A binder for this GRAM domain protein from Kurthia has to cover a chemically mixed surface. A helix exposes aromatic and small nonpolar side chains, which favour close packing, while the neighbouring loops and strands carry polar and charged groups that need partners if they are to give up water.

The target sequence: MENTTSISTHLHAFLNKNERVQVQLVGNFAYVHAETKGTLFATNERICFYAHDDSAFLTFDYYEIDAVILHPDEVIFYNQGERHILSDIEQGNVEEFNQFVIDRMQIKS

The starting binder, a nanobody: DVQLVESGGGLVQPGGSLRLSCAASESSFSSYSMAWYRQGPGEQRELVAVINSDGITYYADSVKGRFTISRDNAKNMVYLLMSNLRPEDTAVYYCNRFNNTPWGQGTQVTVSS

Here is the predicted structure of the unmutated complex.
């Protein structure tokens, strides 16, 4: 039987041995020249996004995040000068996600 | 700054094999998960394979069973062994670290029908 190799079922290859997903949101992620549905999640080390159609896996280390812009219905953050938006959020708690990311940014030296 | 240089591409017949190489220019290489991507004509860049610092791998469904990613941390190298190549594997292949490093020039793989 040939198993699916979707990113969601094989996340351990993308994450460090002790890295854990802590909070996550499902929505529509805009990046560069594309916009796609997927899961935006935060770990103890970074923010990650995986596209549900397996087209992309993106990472944003906390020390490279310039700012988080608080919005009740969207996640908005800047990474190395580029704005990233998760919109049309179907699952997850935006306030909880934003707070977790902000706390992790403040822990980094 | 990290520099990643792809090489090993070429023209190959369907069913053939190629090994791509990715050379990293600095000592921190062994600390990162490394990935191969590809971009065909008029297409978006897509993930092909991943290898983490412990050697655990991931493959896209389109290449599973045909491609093998490996690394040699002593030489700061990542490899992609491509077997049983098909015309749809034609693309520019890139290596990258998951921490948003700039993309290199890539290496062209062309599988002729």
């Amino acid at each position: 039987m040939e198993n699916t190799t979707s990113i969601s079922t094989h996340l351990h290859a993308f994450l460090n041995k002790n890295e854990r997903v802590q909070v996550q949101l499902v929505g529509n992620f805009a990046y560069v020249h594309a916009e796609t549905k997927g899961t935006l999640f935060a770990t103890n080390e970074r923010i990650c996004f995986y596209a549900h159609d397996d087209s992309a896996f993106l990472t944003f280390d906390y020390y490279e995040i310039d700012a988080v812009i608080l919005h009740p219905d969207e996640v908005i953050f800047y990474n190395q000068g580029e704005r990233h938006i998760l919109s049309d959020i179907e699952q997850g708690n935006v306030e909880e996600f934003n707070q977790f990311v902000i706390d992790r940014m403040q822990i980094k030296s | 700054d990290v520099q990643l240089v792809e090489s090993g591409g070429g023209l190959v017949q369907p069913g053939g094999s190629l090994r791509l190489s990715c050379a990293a220019s600095e000592s921190s290489f062994s600390s990162y998960s490394m990935a191969w991507y590809r971009q065909g004509p008029g297409e978006q860049r897509e993930l092909v394979a991943v290898i983490n610092s412990d050697g655990i791998t991931y493959y896209a469904d389109s290449v599973k069973g045909r491609f093998t990613i490996s690394r040699d941390n002593a030489k700061n190298m990542v490899y992609l062994l491509m077997s049983n190549l098909r015309p749809e594997d034609t693309a520019v292949y890139y290596c990258n670290r998951f921490n948003n490093t700039p993309w290199g020039q890539g290496t062209q793989v062309t599988v002729s029908s």

All structures and outcomes here are computed predictions, with no affinity measurements behind them. Residues are numbered sequentially along each chain, without an antibody numbering scheme. Each candidate carries mutations in the binder and is compared with the parent, the best design so far.

## Candidate 1: Ser33Ala

Is binding to the target enhanced by Ser33Ala?

Prediction: Yes, enhanced. Ser33, in CDR1, only grazes the target's Ala13 and Phe14. Alanine packs against Phe14, and its backbone hydrogen-bonds to the target's Asn16. Shedding the hydroxyl probably suits the nonpolar ring. This becomes the parent.

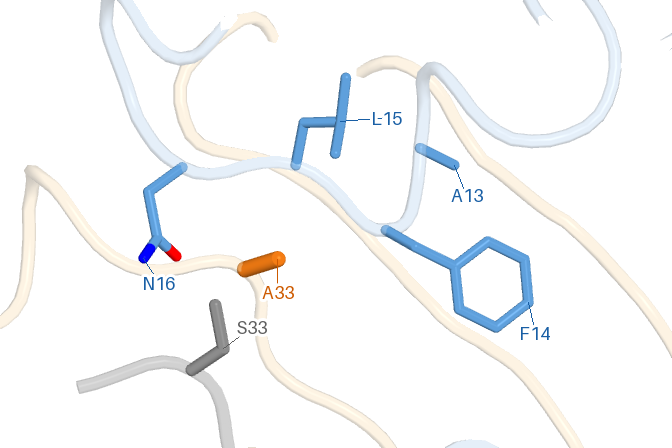
Ser33Ala near target Ala13, Phe14 and Asn16, with the old side chain gray, the new one orange and target residues blue. In every panel, a dashed line is a polar contact in that particular model; only those that persist from model to model count as bonds in the text.

## Candidate 2: Tyr58Ser

How does Tyr58Ser affect affinity?

Prediction: Affinity decreases sharply. In CDR2, Tyr58 lies against the target's His10 and Phe14 and hydrogen-bonds to its Asp54. With serine, no reliable pose emerges, plausibly because so short a side chain cannot replace the ring's packing.

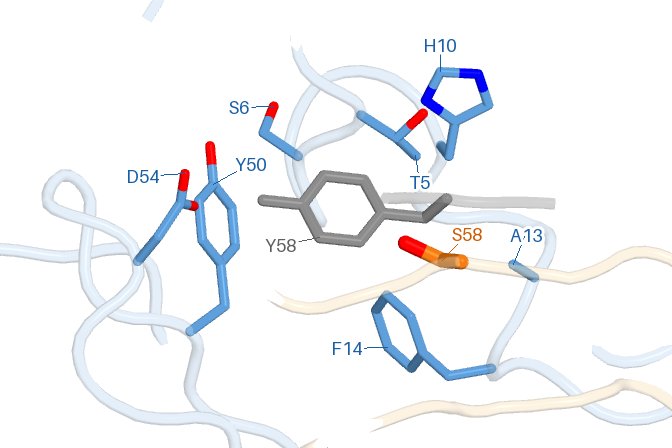
Tyr58Ser with target His10, Phe14 and Asp54.

## Candidate 3: Tyr58His

Does Tyr58His disrupt association with the target?

Prediction: No, association is about the same. Histidine keeps the packing on target Phe14 but loses His10 and Asp54. Elsewhere, the binder's Asn99 and Asn100 gain hydrogen bonds to target Arg46 and Glu64, respectively, which may compensate. A ring at 58 seems to matter more than a hydroxyl. The parent keeps tyrosine.

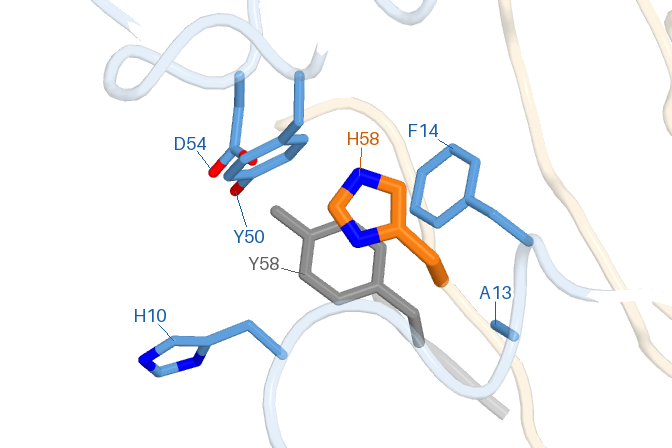
Tyr58His with target His10, Phe14 and Asp54.

## Candidate 4: Asn52Leu

Does Asn52Leu improve, impair or maintain binding?

Prediction: It likely impairs binding severely. Asn52, in CDR2, hydrogen-bonds to the backbone of target His12 and rests against Ala13. Leucine is similar in size, but its side chain cannot make that bond, and the complex has no dependable pose.

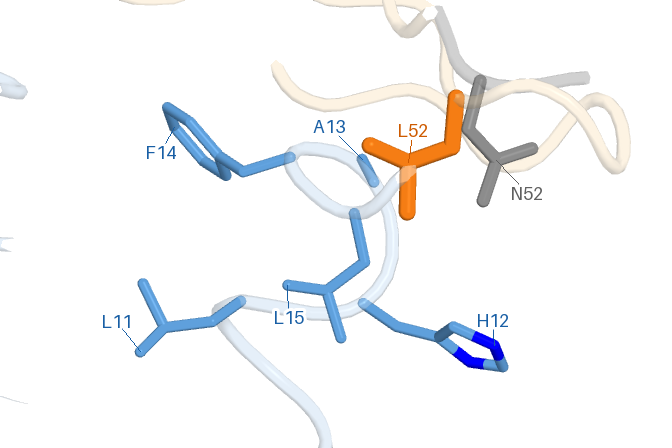
Asn52Leu laid onto the parent's pose, near target His12 and Ala13.

## Candidate 5: Asn52Ile

Does Asn52Ile help or harm binding?

Prediction: It harms binding badly. Isoleucine also removes the amide that meets the target's His12 backbone, and the binder's placement is again uncertain. Rearranging the hydrocarbon does not appear to make up for a missing polar partner.

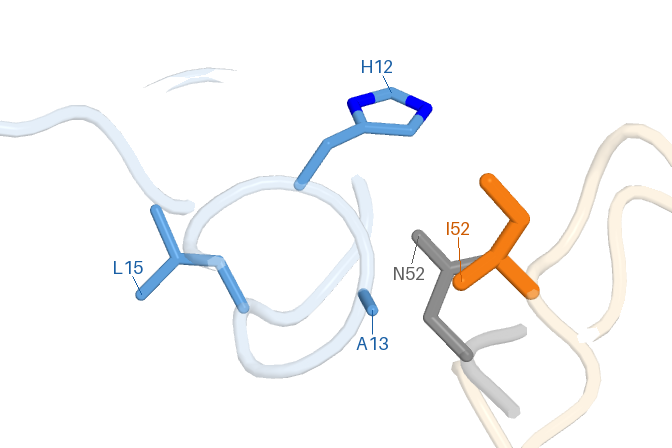
Asn52Ile with target His12, Ala13 and Leu15.

## Candidate 6: Asn52Thr

What does Asn52Thr do to complex formation?

Prediction: Complex formation is strongly disfavoured, with no convincing pose. Threonine can hydrogen-bond, but it is shorter than asparagine and branches next to the main chain. Reaching the target's His12 backbone probably takes the right geometry as well as polarity.

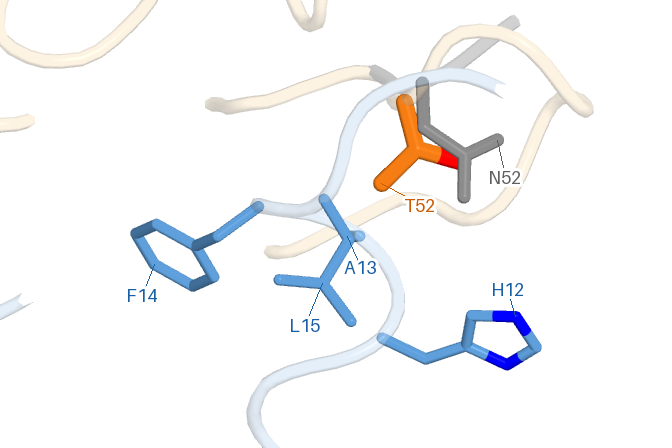
Asn52Thr laid onto the parent's pose, near target His12 and Ala13.

## Candidate 7: Ser31Tyr/Ile56Met/Asn100Lys

Is binding enhanced by Ser31Tyr/Ile56Met/Asn100Lys?

Prediction: Yes, enhanced. In CDR1, Tyr31 keeps serine's backbone hydrogen bond with target Lys17, and adds packing on Asn16, Lys17 and Glu45 and a hydrogen bond to Glu45. In CDR2, Met56 covers target His12 and Ala13, as isoleucine did. In CDR3, Asn100 had no stable contact, whereas Lys100 forms salt bridges with the target's Asp61 and Glu64.

The new contacts suit these acidic groups, but no single mutation can be credited. All three pass into the new parent.

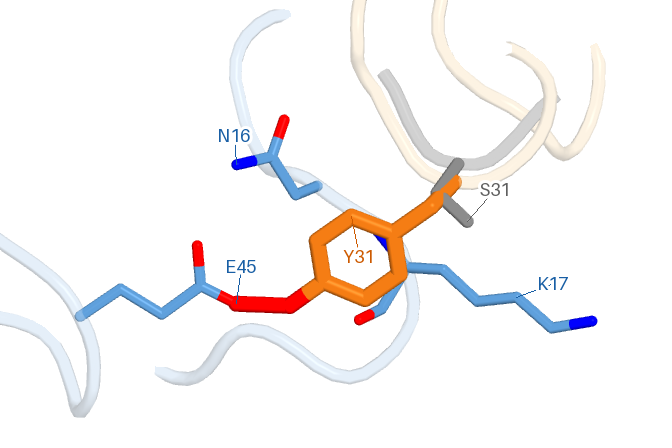
Ser31Tyr with target Asn16, Lys17 and Glu45.

## Candidate 8: Asn52Phe

What is the effect of Asn52Phe on affinity?

Prediction: Affinity falls steeply, and the pose is unresolved. A bulky ring replaces the amide that bonds to the target's His12 backbone. As with the other replacements here, losing that bond is a likely cause, and crowding near target Ala13 may add to it.

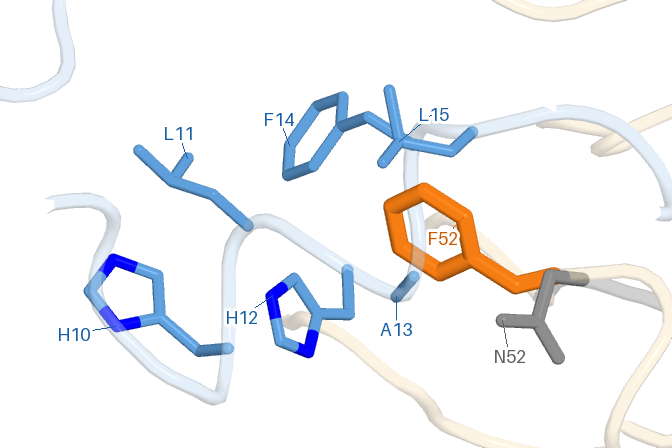
Asn52Phe laid onto the parent's pose, near target His12, Ala13 and Phe14.

## Candidate 9: Ala33Ile

Does Ala33Ile disrupt association?

Prediction: Yes, severely. Ala33 sits against target Phe14 while its backbone bonds to Asn16. Isoleucine yields no trustworthy pose, which suggests too little room for a larger, branched side chain.

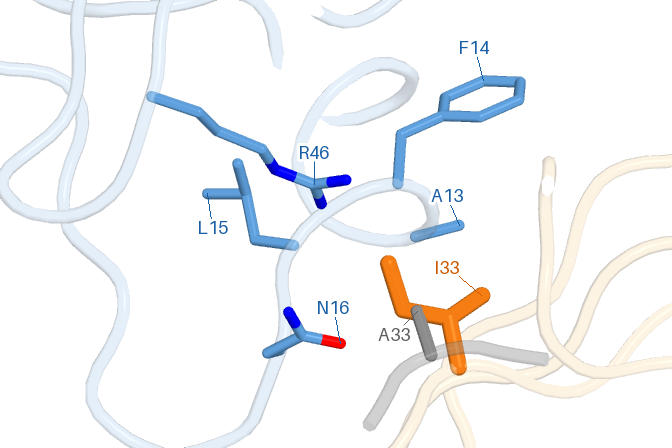
Ala33Ile with target Phe14, Leu15 and Asn16.

## Candidate 10: Tyr32Pro

Is Tyr32Pro likely to improve, impair or maintain binding?

Prediction: It likely impairs binding greatly, leaving no settled pose. Tyr32 only brushes target Asn16, so lost contact explains little. Proline restricts the backbone and may distort CDR1 between residues 31 and 33, both of which bond to the target through their main chain.

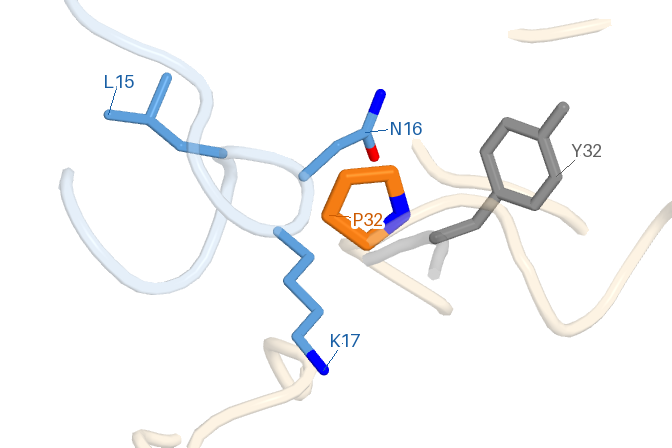
Tyr32Pro laid onto the parent's pose, near target Leu15, Asn16 and Lys17.

## Candidate 11: Val50Met

Put plainly, does Val50Met help or harm?

Prediction: It harms binding considerably. Val50, in CDR2, nestles against target Ala13 and Phe14, whereas the methionine variant cannot be placed with confidence. Both residues are nonpolar, so the extra length is the likelier problem.

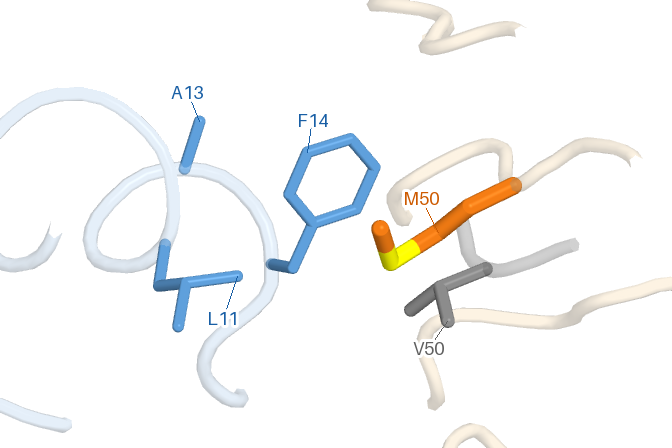
Val50Met with target Leu11, Ala13 and Phe14.

## Candidate 12: Ser53Gly

How does complex formation fare with Ser53Gly?

Prediction: It is strongly disfavoured. Ser53, in CDR2, makes only glancing contact with target Lys17. Glycine makes no lasting contact, and the binder's Val50 loses its packing on target Ala13. These small changes hardly explain so large an effect, though glycine may loosen the loop that carries Asn52.

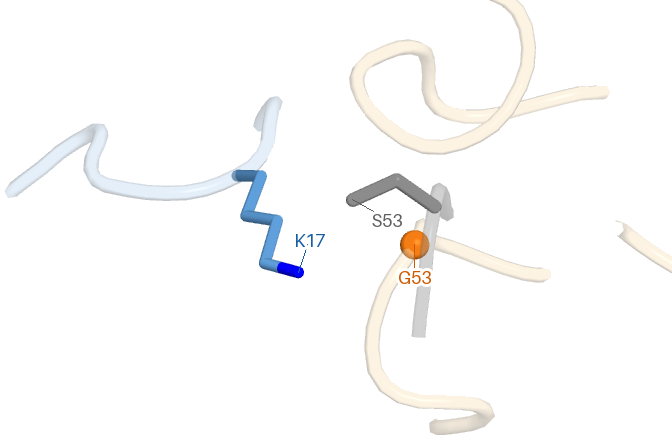
Ser53Gly with target Lys17.

## Candidate 13: Val50Leu/Asn52Lys/Phe98Thr

Is binding enhanced by Val50Leu/Asn52Lys/Phe98Thr?

Prediction: No, greatly diminished, and no credible pose remains. Leucine adds bulk beside target Ala13 and Phe14, and lysine replaces the amide bonded to the His12 backbone. Threonine removes the CDR3 ring that packs on target Phe14, Phe57 and Thr59. Any of these could be responsible.

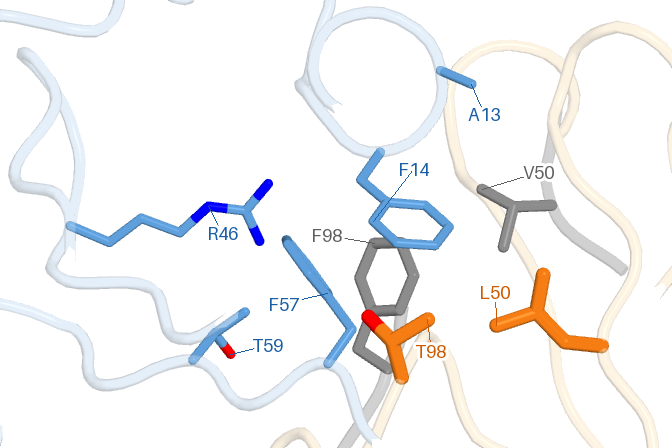
Phe98Thr and Val50Leu with target Ala13, Phe14, Phe57 and Thr59.

## Candidate 14: Tyr31Arg

How does Tyr31Arg affect affinity?

Prediction: Affinity increases. Arginine gives up tyrosine's packing on target Asn16, Lys17 and Glu45. It keeps the backbone-to-backbone bond with Lys17, adds another hydrogen bond to that residue's backbone, and forms a salt bridge with Glu45 in place of tyrosine's hydrogen bond. Charge pairing seems to suit these polar loops better than an aromatic ring. This becomes the parent.

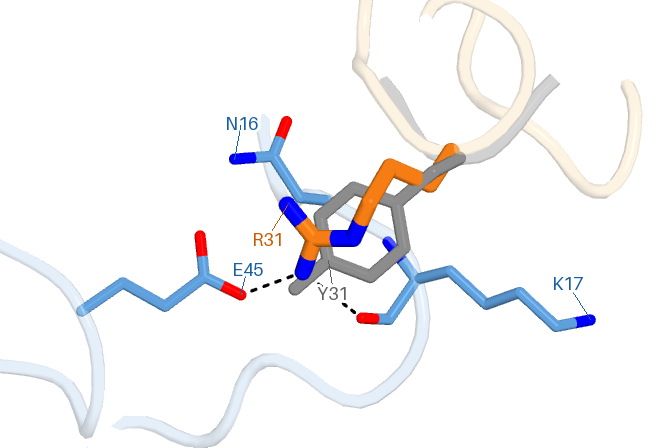
Tyr31Arg with target Asn16, Lys17 and Glu45.

## Candidate 15: Ala33Val

Does Ala33Val disrupt association?

Prediction: Yes, severely. Valine keeps alanine's contacts and adds packing on target Leu15 and Asn16. However, the binder's framework residue Leu47 loses target Phe14, and its Asn99 loses both packing on target Leu58 and a hydrogen bond to the Thr59 backbone. The extra bulk may wedge the surfaces apart, so local gains come at a cost elsewhere.

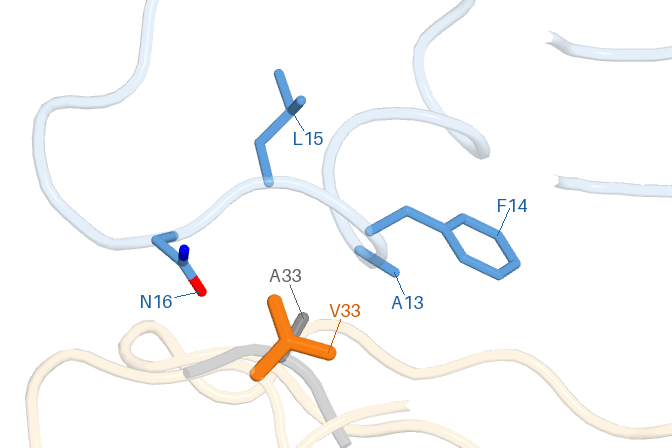
Ala33Val with target Phe14, Leu15 and Asn16.

## Candidate 16: Val50Ile/Ser53Asp/Asn99Asp

Does Val50Ile/Ser53Asp/Asn99Asp improve, impair or maintain binding?

Prediction: It likely impairs binding heavily, and the binder adopts a different pose. Residue 50 moves from target Phe14 to Phe57. Residue 53 leaves target Lys17 to pack on Ser55 and bond to it backbone to backbone. Asn99 packed on target Leu58 and hydrogen-bonded to Thr59, but Asp99 merely skims His10. Added negative charge may sit poorly near the target's acidic residues, though the three effects cannot be separated.

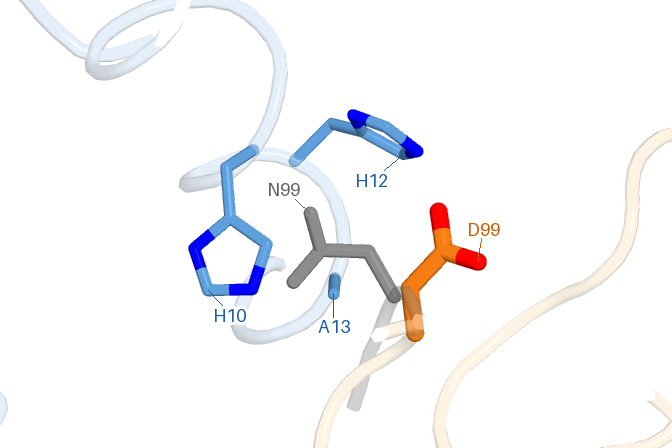
Asn99Asp with the parent laid onto the new pose, near target His10, His12 and Ala13.

## The best design

Candidate 14 is the best overall, carrying Ser31Arg/Ser33Ala/Ile56Met/Asn100Lys relative to the start. It is predicted to bind far better than the starting nanobody, with a confidently modelled interface.

Its sequence: DVQLVESGGGLVQPGGSLRLSCAASESSFSRYAMAWYRQGPGEQRELVAVINSDGMTYYADSVKGRFTISRDNAKNMVYLLMSNLRPEDTAVYYCNRFNKTPWGQGTQVTVSS

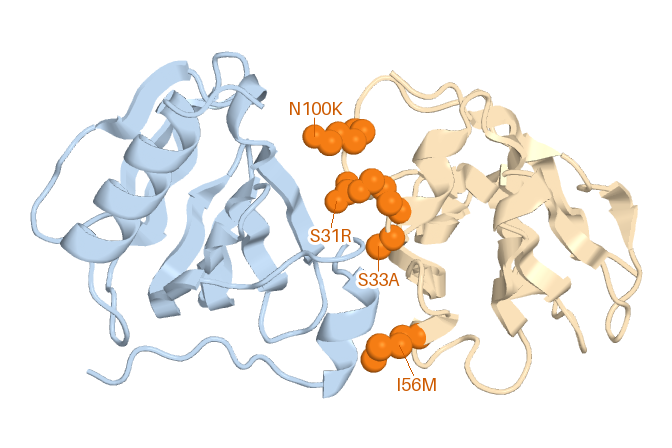
The final complex, with the target pale blue, the binder pale orange and side chains that differ from the start as orange spheres.

## What this target wants

The predictions favour a close nonpolar fit around target Phe14, supplied by the binder's Ala33, Leu47, Val50, Tyr58 and Phe98, with Met56 covering target His12 and Ala13. Position 33 does best with alanine, position 50 with compact valine, and position 58 with a ring, either tyrosine or histidine.

Around that core, they favour well-placed polar groups: Asn52 for the target's His12 backbone, Asn99 for its Thr59, and positive charges at 31 for target Glu45 and at 100 for target Asp61 and Glu64. The evidence is firmest for Asn52 and Arg31, since Met56, Phe98, Asn99 and Lys100 are never tested alone and Leu47 is never varied.

The predictions argue against extra bulk at 33 or 50, replacing Asn52, and shrinking 58 to serine. They also disfavour proline at 32 and glycine at 53, where residues that scarcely contact the target may hold the binding loops in shape.